Biochemist: The target is a DUF3800 domain-containing protein from a Candidatus Pacearchaeota archaeon, possibly just one domain of it, and the binder is a 78-residue minibinder.

Target sequence: MKFEIDVSGYDLFNDTYVICIAREDGEVIKGFKFNKDLVDSLISNWKNNKYRYEYNQFETKKGIFKVRIYSIILYYLFKSIEKPDFLSLTICRDFKGRTNEISQNLKHFLEINLEIKIGKPLFQRLSNSSHAHIYANMMRRDTKNQLKTYVSITLEDIEKFLKKRK

Starting binder: SDTPEQIREKAELAAEMIAVLKKAEKVAEPEDMKWLRTLQSLAKNASKATVTQVKGNKWLAEQQYPVLLAAYKDRQAQ

The two are predicted to dock like this:
Amino acid sequence: MKFEIDVSGYDLFNDTYVICIAREDGEVIKGFKFNKDLVDSLISNWKNNKYRYEYNQFETKKGIFKVRIYSIILYYLFKSIEKPDFLSLTICRDFKGRTNEISQNLKHFLEINLEIKIGKPLFQRLSNSSHAHIYANMMRRDTKNQLKTYVSITLEDIEKFLKKRK
Amino acid sequence: SDTPEQIREKAELAAEMIAVLKKAEKVAEPEDMKWLRTLQSLAKNASKATVTQVKGNKWLAEQQYPVLLAAYKDRQAQ
């Protein structure tokens, strides 16, 4: 089963960021839109040493804490669909330089936690006709949250998979 | 190859898709036109896609229209 993953927004923490998964044929689409309260809570807890990710005020849009959060959201998006036996993933290049970290997180979340076998993810730019690409753009335009395929993911849901300090 | 039933089903889905895209175009802003033209092209080329792909394309068009309509109504309320 082939899925595409795309995003819209520049920086997970500094912009309205959206993440979309879509089956290649468009039959299954799920998405998540970050909101200000969620982002502010994540940053505050990170600054206050709640998490085992070293706070870095110079953290780029591609930092390992952001990569972990991105991968956790993908876990919940794939958890929300009917379980396939096998996933073939095509992933946008939003986190250039972090493909190994993303692949390791996804292999753990999808193969171990969800019991879904995956192939090696393919990282590439998605076409303008990709359902994931189109829907991610729609989500950014959807200021009233009228689209039907948003997945509810809370701070507590995300923190379940973040390493915490004692 | 497509059966006569599949050819007819795709044509009907494409026609419904074109109809909703016409409504969406009337309320779209210039920045929305890239997506609308992409969906219009997919509808025009429905014969080159599977029935499942045409259903997915139509569904996307149906999701896009309410988002664009809501933004249009907000502009009219100014």
């Amino acid at each position: 089963m082939k899925f595409e993953i795309d995003v819209s927004g520049y920086d997970l923490f500094n912009d309205t960021y959206v993440i979309c998964i879509a089956r290649e044929d468009g039959e299954v689409i799920k998405g998540f839109k970050f909101n200000k309260d969620l982002v502010d809570s994540l940053i505050s807890n990170w600054k206050n040493n709640k998490y085992r990710y070293e706070y870095n005020q110079f953290e780029t849009k591609k930092g390992i804490f952001k990569v972990r959060i991105y991968s956790i959201i993908l876990y919940y998006l794939f958890k929300s669909i009917e379980k396939p036996d096998f996933l073939s993933l095509t992933i946008c290049r939003d986190f250039k330089g972090r493909t190994n970290e993303i692949s390791q997180n996804l292999k753990h979340f999808l193969e171990i936690n969800l019991e879904i076998k995956i192939g090696k993810p393919l990282f590439q730019r998605l076409s303008n006709s990709s359902h994931a690409h189109i829907y991610a753009n729609m989500m950014r335009r959807d200021t009233k949250n009228q689209l039907k395929t948003y997945v509810s993911i809370t701070l507590e849901d995300i923190e379940k998979f973040l390493k915490k300090r004692k | 190859s497509d059966t006569p039933e599949q050819i007819r089903e795709k044509a009907e889905l494409a026609a419904e898709m074109i109809a909703v895209l016409k409504k969406a175009e009337k309320v779209a802003e210039p920045e929305d036109m890239k997506w609308l033209r992409t969906l219009q092209s997919l509808a025009k080329n429905a014969s080159k896609a599977t029935v499942t792909q045409v259903k997915g394309n139509k569904w996307l068009a149906e999701q896009q229209y309410p988002v664009l309509l809501a933004a249009y109504k907000d502009r009219q309320a100014q």

Where do they meet?

Structural biologist: The binder's second and third helices lie against a helical stretch of the target bearing H131, I134, Y135, N137, M138 and R141. Around it are the target's strand residue I29 and loops that include D25 to E27, N128 and S129, and K144 to T149. All the structures and binding effects here are computed, not measured.

Biochemist: Binder G56, in the third helix, only grazes target D25, G26 and H131. Is the G56A variant predicted to be the better binder?

Structural biologist: Yes, predicted better, so it becomes the parent, the design that the next variant is built on and compared with. A56 rests against target G26. Its methyl group probably fills a small gap, and alanine also favors a helix more than glycine does.

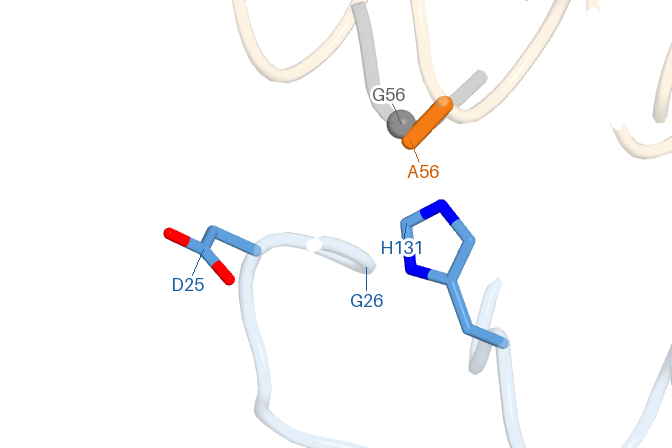
G56A beside target D25, G26 and H131, with the old residue in gray, the new one in orange and the target's residues in blue. In every panel, a dashed line is a polar contact in that particular model; some don't hold up in repeat predictions, and the text doesn't count them.

Biochemist: Binder Q53, a turn earlier, lies against target D25. Does Q53E reduce predicted binding?

Structural biologist: No, it increases it greatly, and E53 is carried forward. The glutamate still lies against D25. The contacts don't explain the gain, since neighboring acids would ordinarily repel.

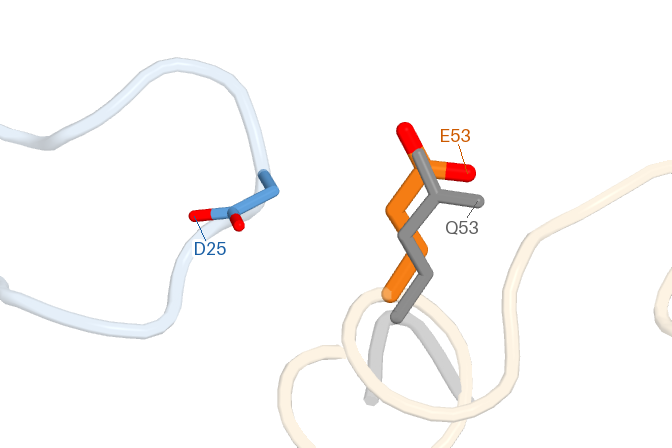
Q53E with target D25.

Biochemist: Binder D74, late in the third helix, forms a salt bridge with target K144. Is D74S expected to bind more tightly or more loosely than the parent?

Structural biologist: Much more loosely, so D74 stays. Serine hardly reaches K144. It is short and uncharged, and losing the ion pair is the likely cost.

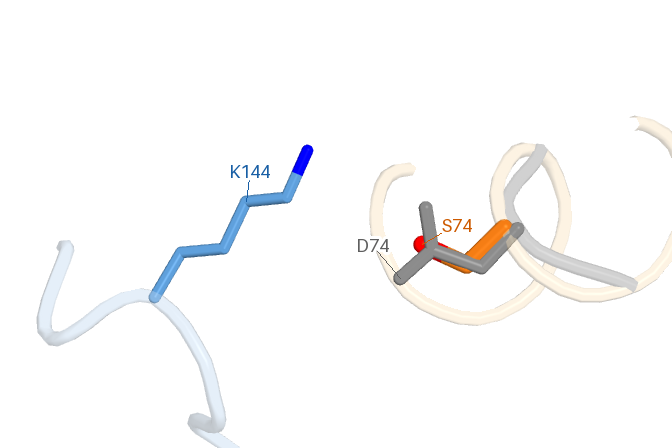
D74S with target K144.

Biochemist: Binder T38, in the second helix, touches target S129, and Q64, in the third, touches target M138. Does the variant with T38V and Q64L bind more tightly in the prediction?

Structural biologist: Yes, more tightly, and both are kept. V38 meets N128 as well as S129, L64 sits against M138, and binder L60 gains contact with M138 too. Leucine plausibly suits that methionine better than a polar amide does, but neither substitution can be credited alone.

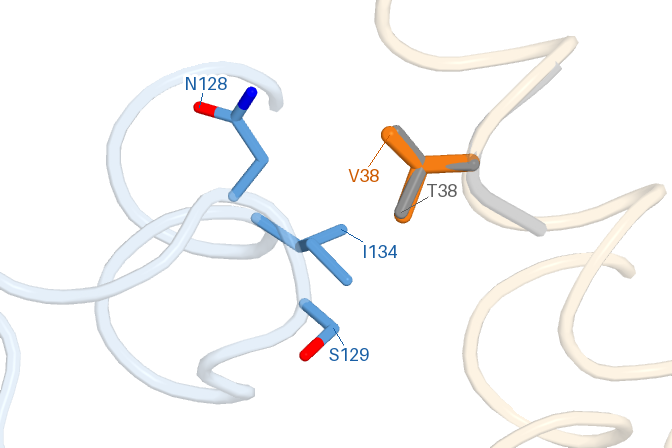
T38V with target N128, S129 and I134.

Biochemist: Binder E31, in the second helix, makes a salt bridge with target R141. Is E31M predicted to be the better binder?

Structural biologist: Yes, predicted better, and it is the new parent. M31 lies along R141, while binder W35 gains target I134 and V38 loses S129. An arginine offers a hydrocarbon stem as well as a charge, and covering it may be worth more here than the ion pair.

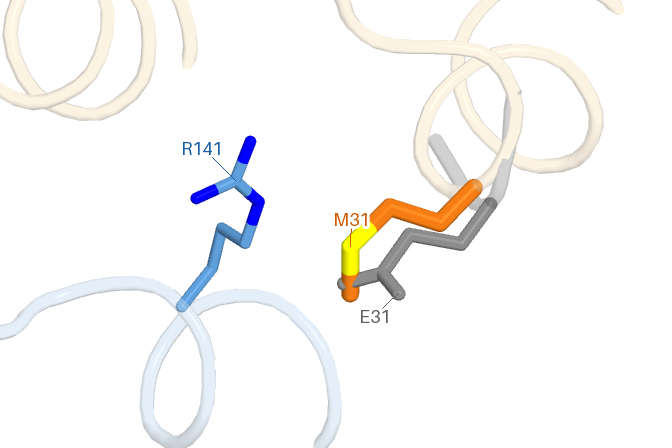
E31M with target R141.

Biochemist: Back at binder D74 and its bridge to target K144, does D74E reduce predicted binding?

Structural biologist: No, binding holds, and the parent keeps D74. Glutamate preserves the salt bridge and also leans against the lysine. Set beside serine, this suggests that the charge matters more than the exact length.

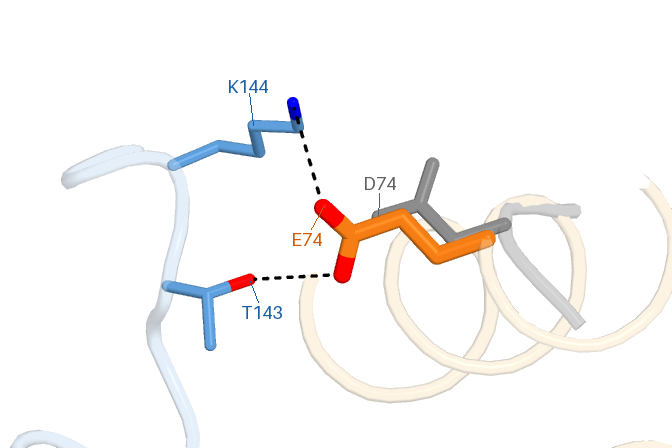
D74E with target T143 and K144.

Biochemist: Next to that bridging D74, binder R75 sits near the like charge of target R141. With D74Q and R75G together, is binding expected to be tighter or looser?

Structural biologist: Far looser, so neither is kept. Q74 only brushes target T143, and G75 has no lasting contact. Binder W35 gains M138 and V38 regains S129, but W59 loses Y135 and T149, and L60 loses I29. The missing bridge probably outweighs any relief from repulsion, though glycine could also weaken the helix, and the effects can't be separated.

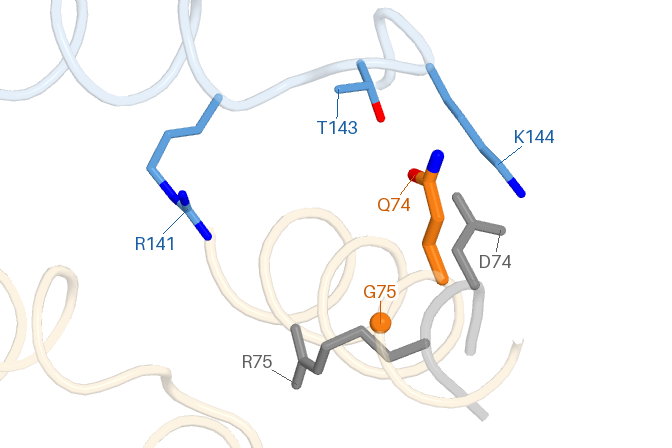
D74Q and R75G with target R141, T143 and K144.

Biochemist: Binder E53 lies against target D25. Does E53N bind more tightly than the parent in the prediction?

Structural biologist: No, much less tightly, and E53 stays. Asparagine makes only glancing contact with D25 and H131. Binder W35 also loses I134, and L60 loses I29 and M138. Perhaps a poorer fit here unsettles the hydrophobic center of the interface.

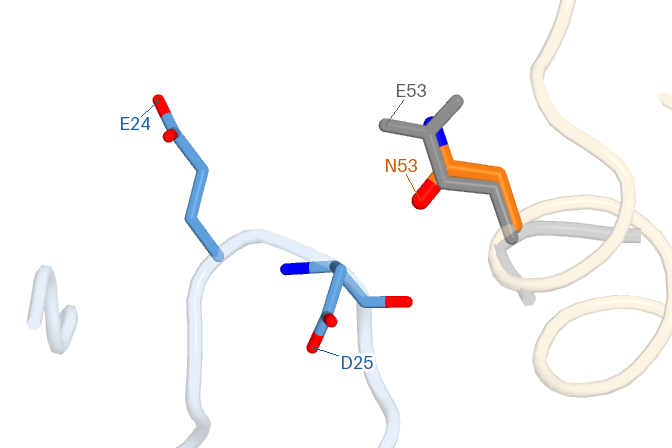
E53N with target E24 and D25.

Biochemist: Binder Q63, midway along the third helix, contacts target L147 and K148. Is Q63E predicted to be the better binder?

Structural biologist: No, predicted comparable, so Q63 remains. E63 keeps those contacts and adds a salt bridge to K148 and a hydrogen bond to its backbone, while binder L60 loses I29. The new bonds may only repay the cost of taking a charge partly out of water.

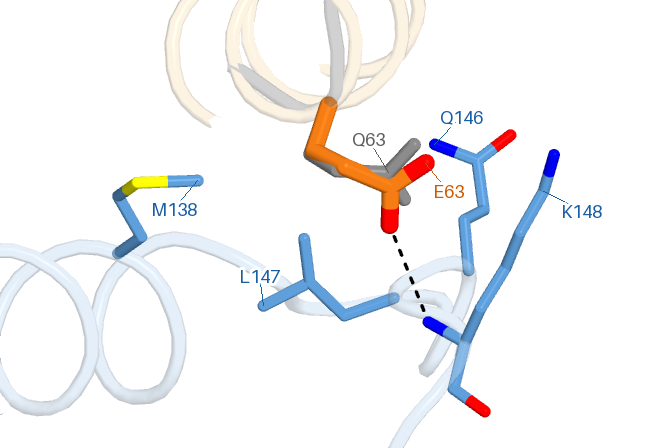
Q63E with target M138, Q146, L147 and K148.

Biochemist: At the same Q63, against target L147 and K148, does Q63F reduce predicted binding?

Structural biologist: Yes, sharply, and it is dropped. The ring meets Y135 and L147 but gives up K148. Binder V38 regains S129, yet W59 loses Y135 and T149, and L60 loses I29. Phenylalanine seems to crowd out W59, and it cannot hydrogen-bond to the loop as glutamine or glutamate can.

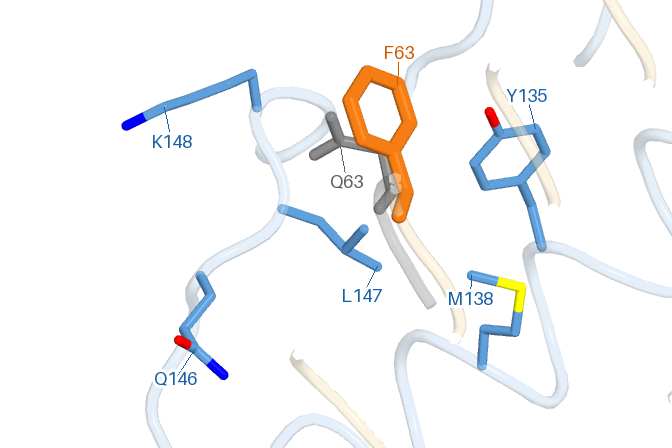
Q63F with target Y135, M138, Q146, L147 and K148.

Biochemist: Binder M31 lies along target R141. Is M31R expected to bind more tightly or more loosely?

Structural biologist: Neither; it binds about as well, and M31 stays. R31 still rests against R141 despite their like charges. That fits the idea that side-by-side contact counts for more here than charge pairing.

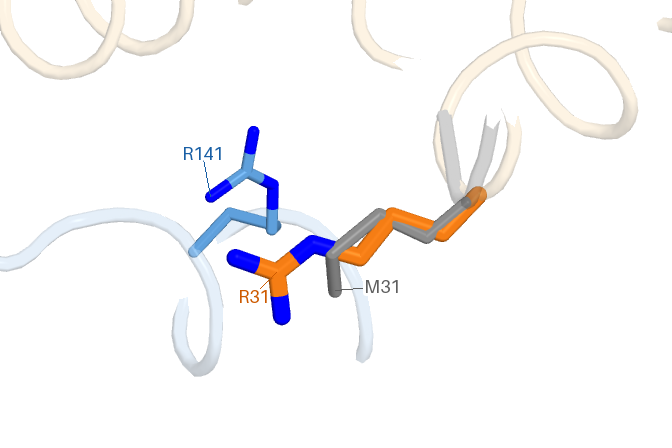
M31R with target R141.

Biochemist: Binder W35, in the second helix, now touches target H133, I134 and N137. Does W35L bind more tightly in the prediction?

Structural biologist: Yes, more tightly, and it becomes the parent. Of those partners, L35 keeps only I134, but binder L39 now reaches I134 too, V38 regains S129, and W59 gains K148. Removing the bulky ring may let the second helix settle more snugly.

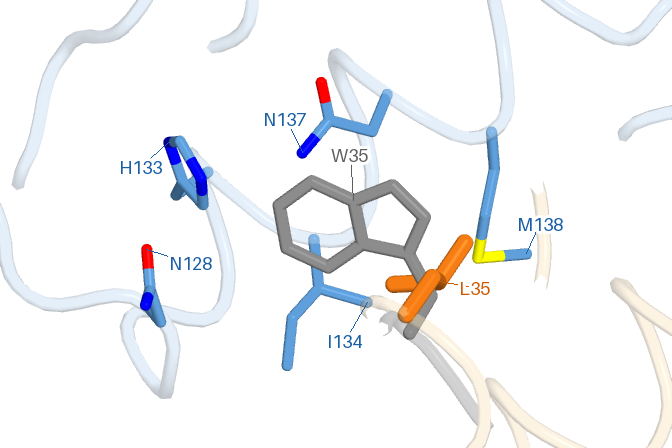
W35L with target N128, H133, I134, N137 and M138.

Biochemist: Binder D74 still pairs with target K144. Is D74W predicted to be the better binder?

Structural biologist: No, predicted far worse, so D74 is retained. Tryptophan finds no stable partner on the target. Binder V38 and L39 also lose I134, and T52 loses D25. Bulk apparently cannot replace the acid, which may help hold the whole binder in position.

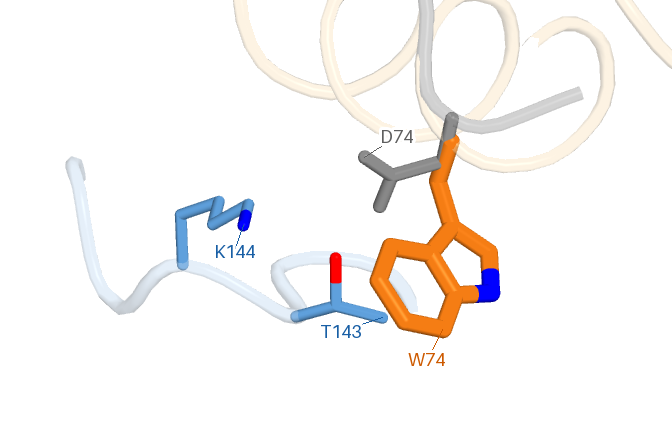
D74W with target T143 and K144.

Biochemist: Returning to binder E53, against target D25, does E53S reduce predicted binding?

Structural biologist: No, binding holds, and the parent is unchanged. Serine hydrogen-bonds to the backbone of D25, while binder L60 loses H131. So a negative charge seems unnecessary here. The hydrogen bond may compensate for the shorter side chain, though glutamate's advantage over glutamine remains unexplained.

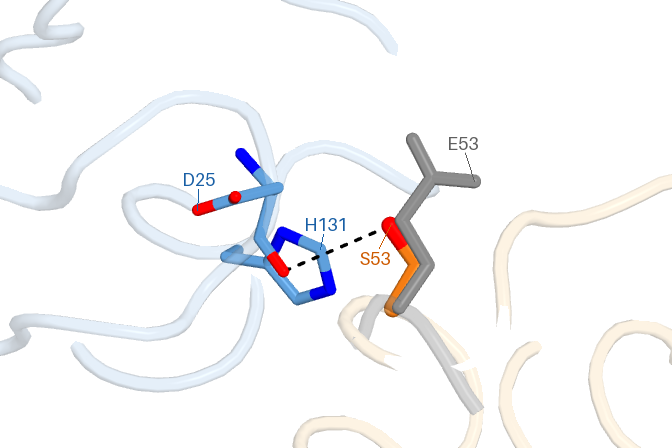
E53S with target D25 and H131.

Biochemist: Binder L35 contacts target I134, and A56 contacts target G26. With L35V and A56S, is binding expected to be tighter or looser?

Structural biologist: Much looser, and both are discarded. V35 scarcely reaches I134, and S56 only skims D25, G26, E27 and H131. Binder V38 and L39 lose I134, and T52 loses D25. Valine may be too short, or serine too polar for its niche, and both favor a helix less than the residues they replace. Either could be responsible.

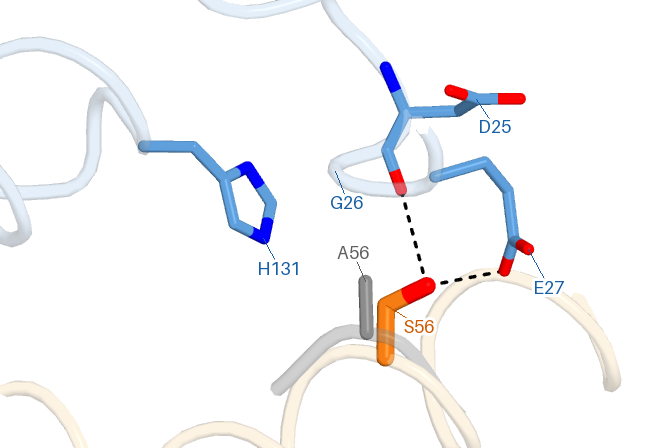
A56S with target D25, G26, E27 and H131.

Biochemist: Binder M31 still lies along target R141. Does M31Y bind more tightly than the parent in the prediction?

Structural biologist: No, just as tightly, so M31 stays. Y31 rests against R141 and hydrogen-bonds to it through the binder's backbone. Binder L35 gains R141, E29 loses its salt bridge to it, and R75 is no longer near it. These changes may cancel, and the position appears to accept quite different large side chains.

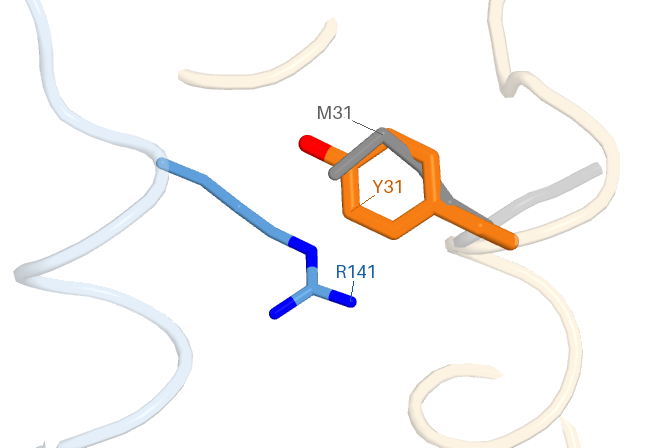
M31Y with target R141.

Biochemist: Which design is best overall?

Structural biologist: The one carrying E31M, W35L, T38V, Q53E, G56A and Q64L. It is predicted to bind far better than the starting design, and its interface is modelled with confidence.

Final binder: SDTPEQIREKAELAAEMIAVLKKAEKVAEPMDMKLLRVLQSLAKNASKATVTEVKANKWLAEQLYPVLLAAYKDRQAQ

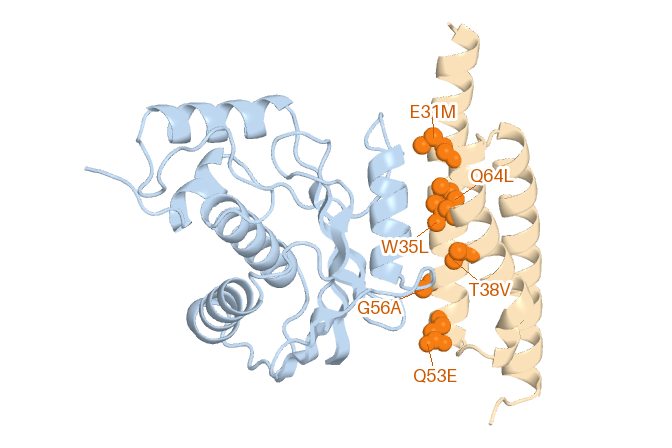
The whole final complex, with the target in pale blue, the binder in pale orange and the side chains that differ from the start as orange spheres.

Biochemist: What does this target want from a binder?

Structural biologist: The predictions favor a close-fitting hydrophobic center. Binder L35, V38 and L39 gather around target I134, L60 spans I29, H131, I134, Y135 and M138, and L64 adds to the cover on M138. Binder W59 lies against Y135, K148 and T149, V67 meets R141, D142 and L147, and N57 hydrogen-bonds to H131, although L39, N57, W59, L60 and V67 are never varied.

Around that center, they favor an acid at binder position 74 for target K144, glutamine or glutamate at 63 for the K148 loop, alanine at 56 against G26, and glutamate or serine at 53 beside D25. At 31, methionine, arginine or tyrosine can lie along target R141, which in the final design makes salt bridges with binder E29 and D32.

They argue against removing the acid at 74, placing asparagine at 53 or phenylalanine at 63, and combining valine at 35 with serine at 56. At 35 they prefer leucine to tryptophan, so neither extra bulk nor an extra salt bridge should be assumed to improve predicted binding.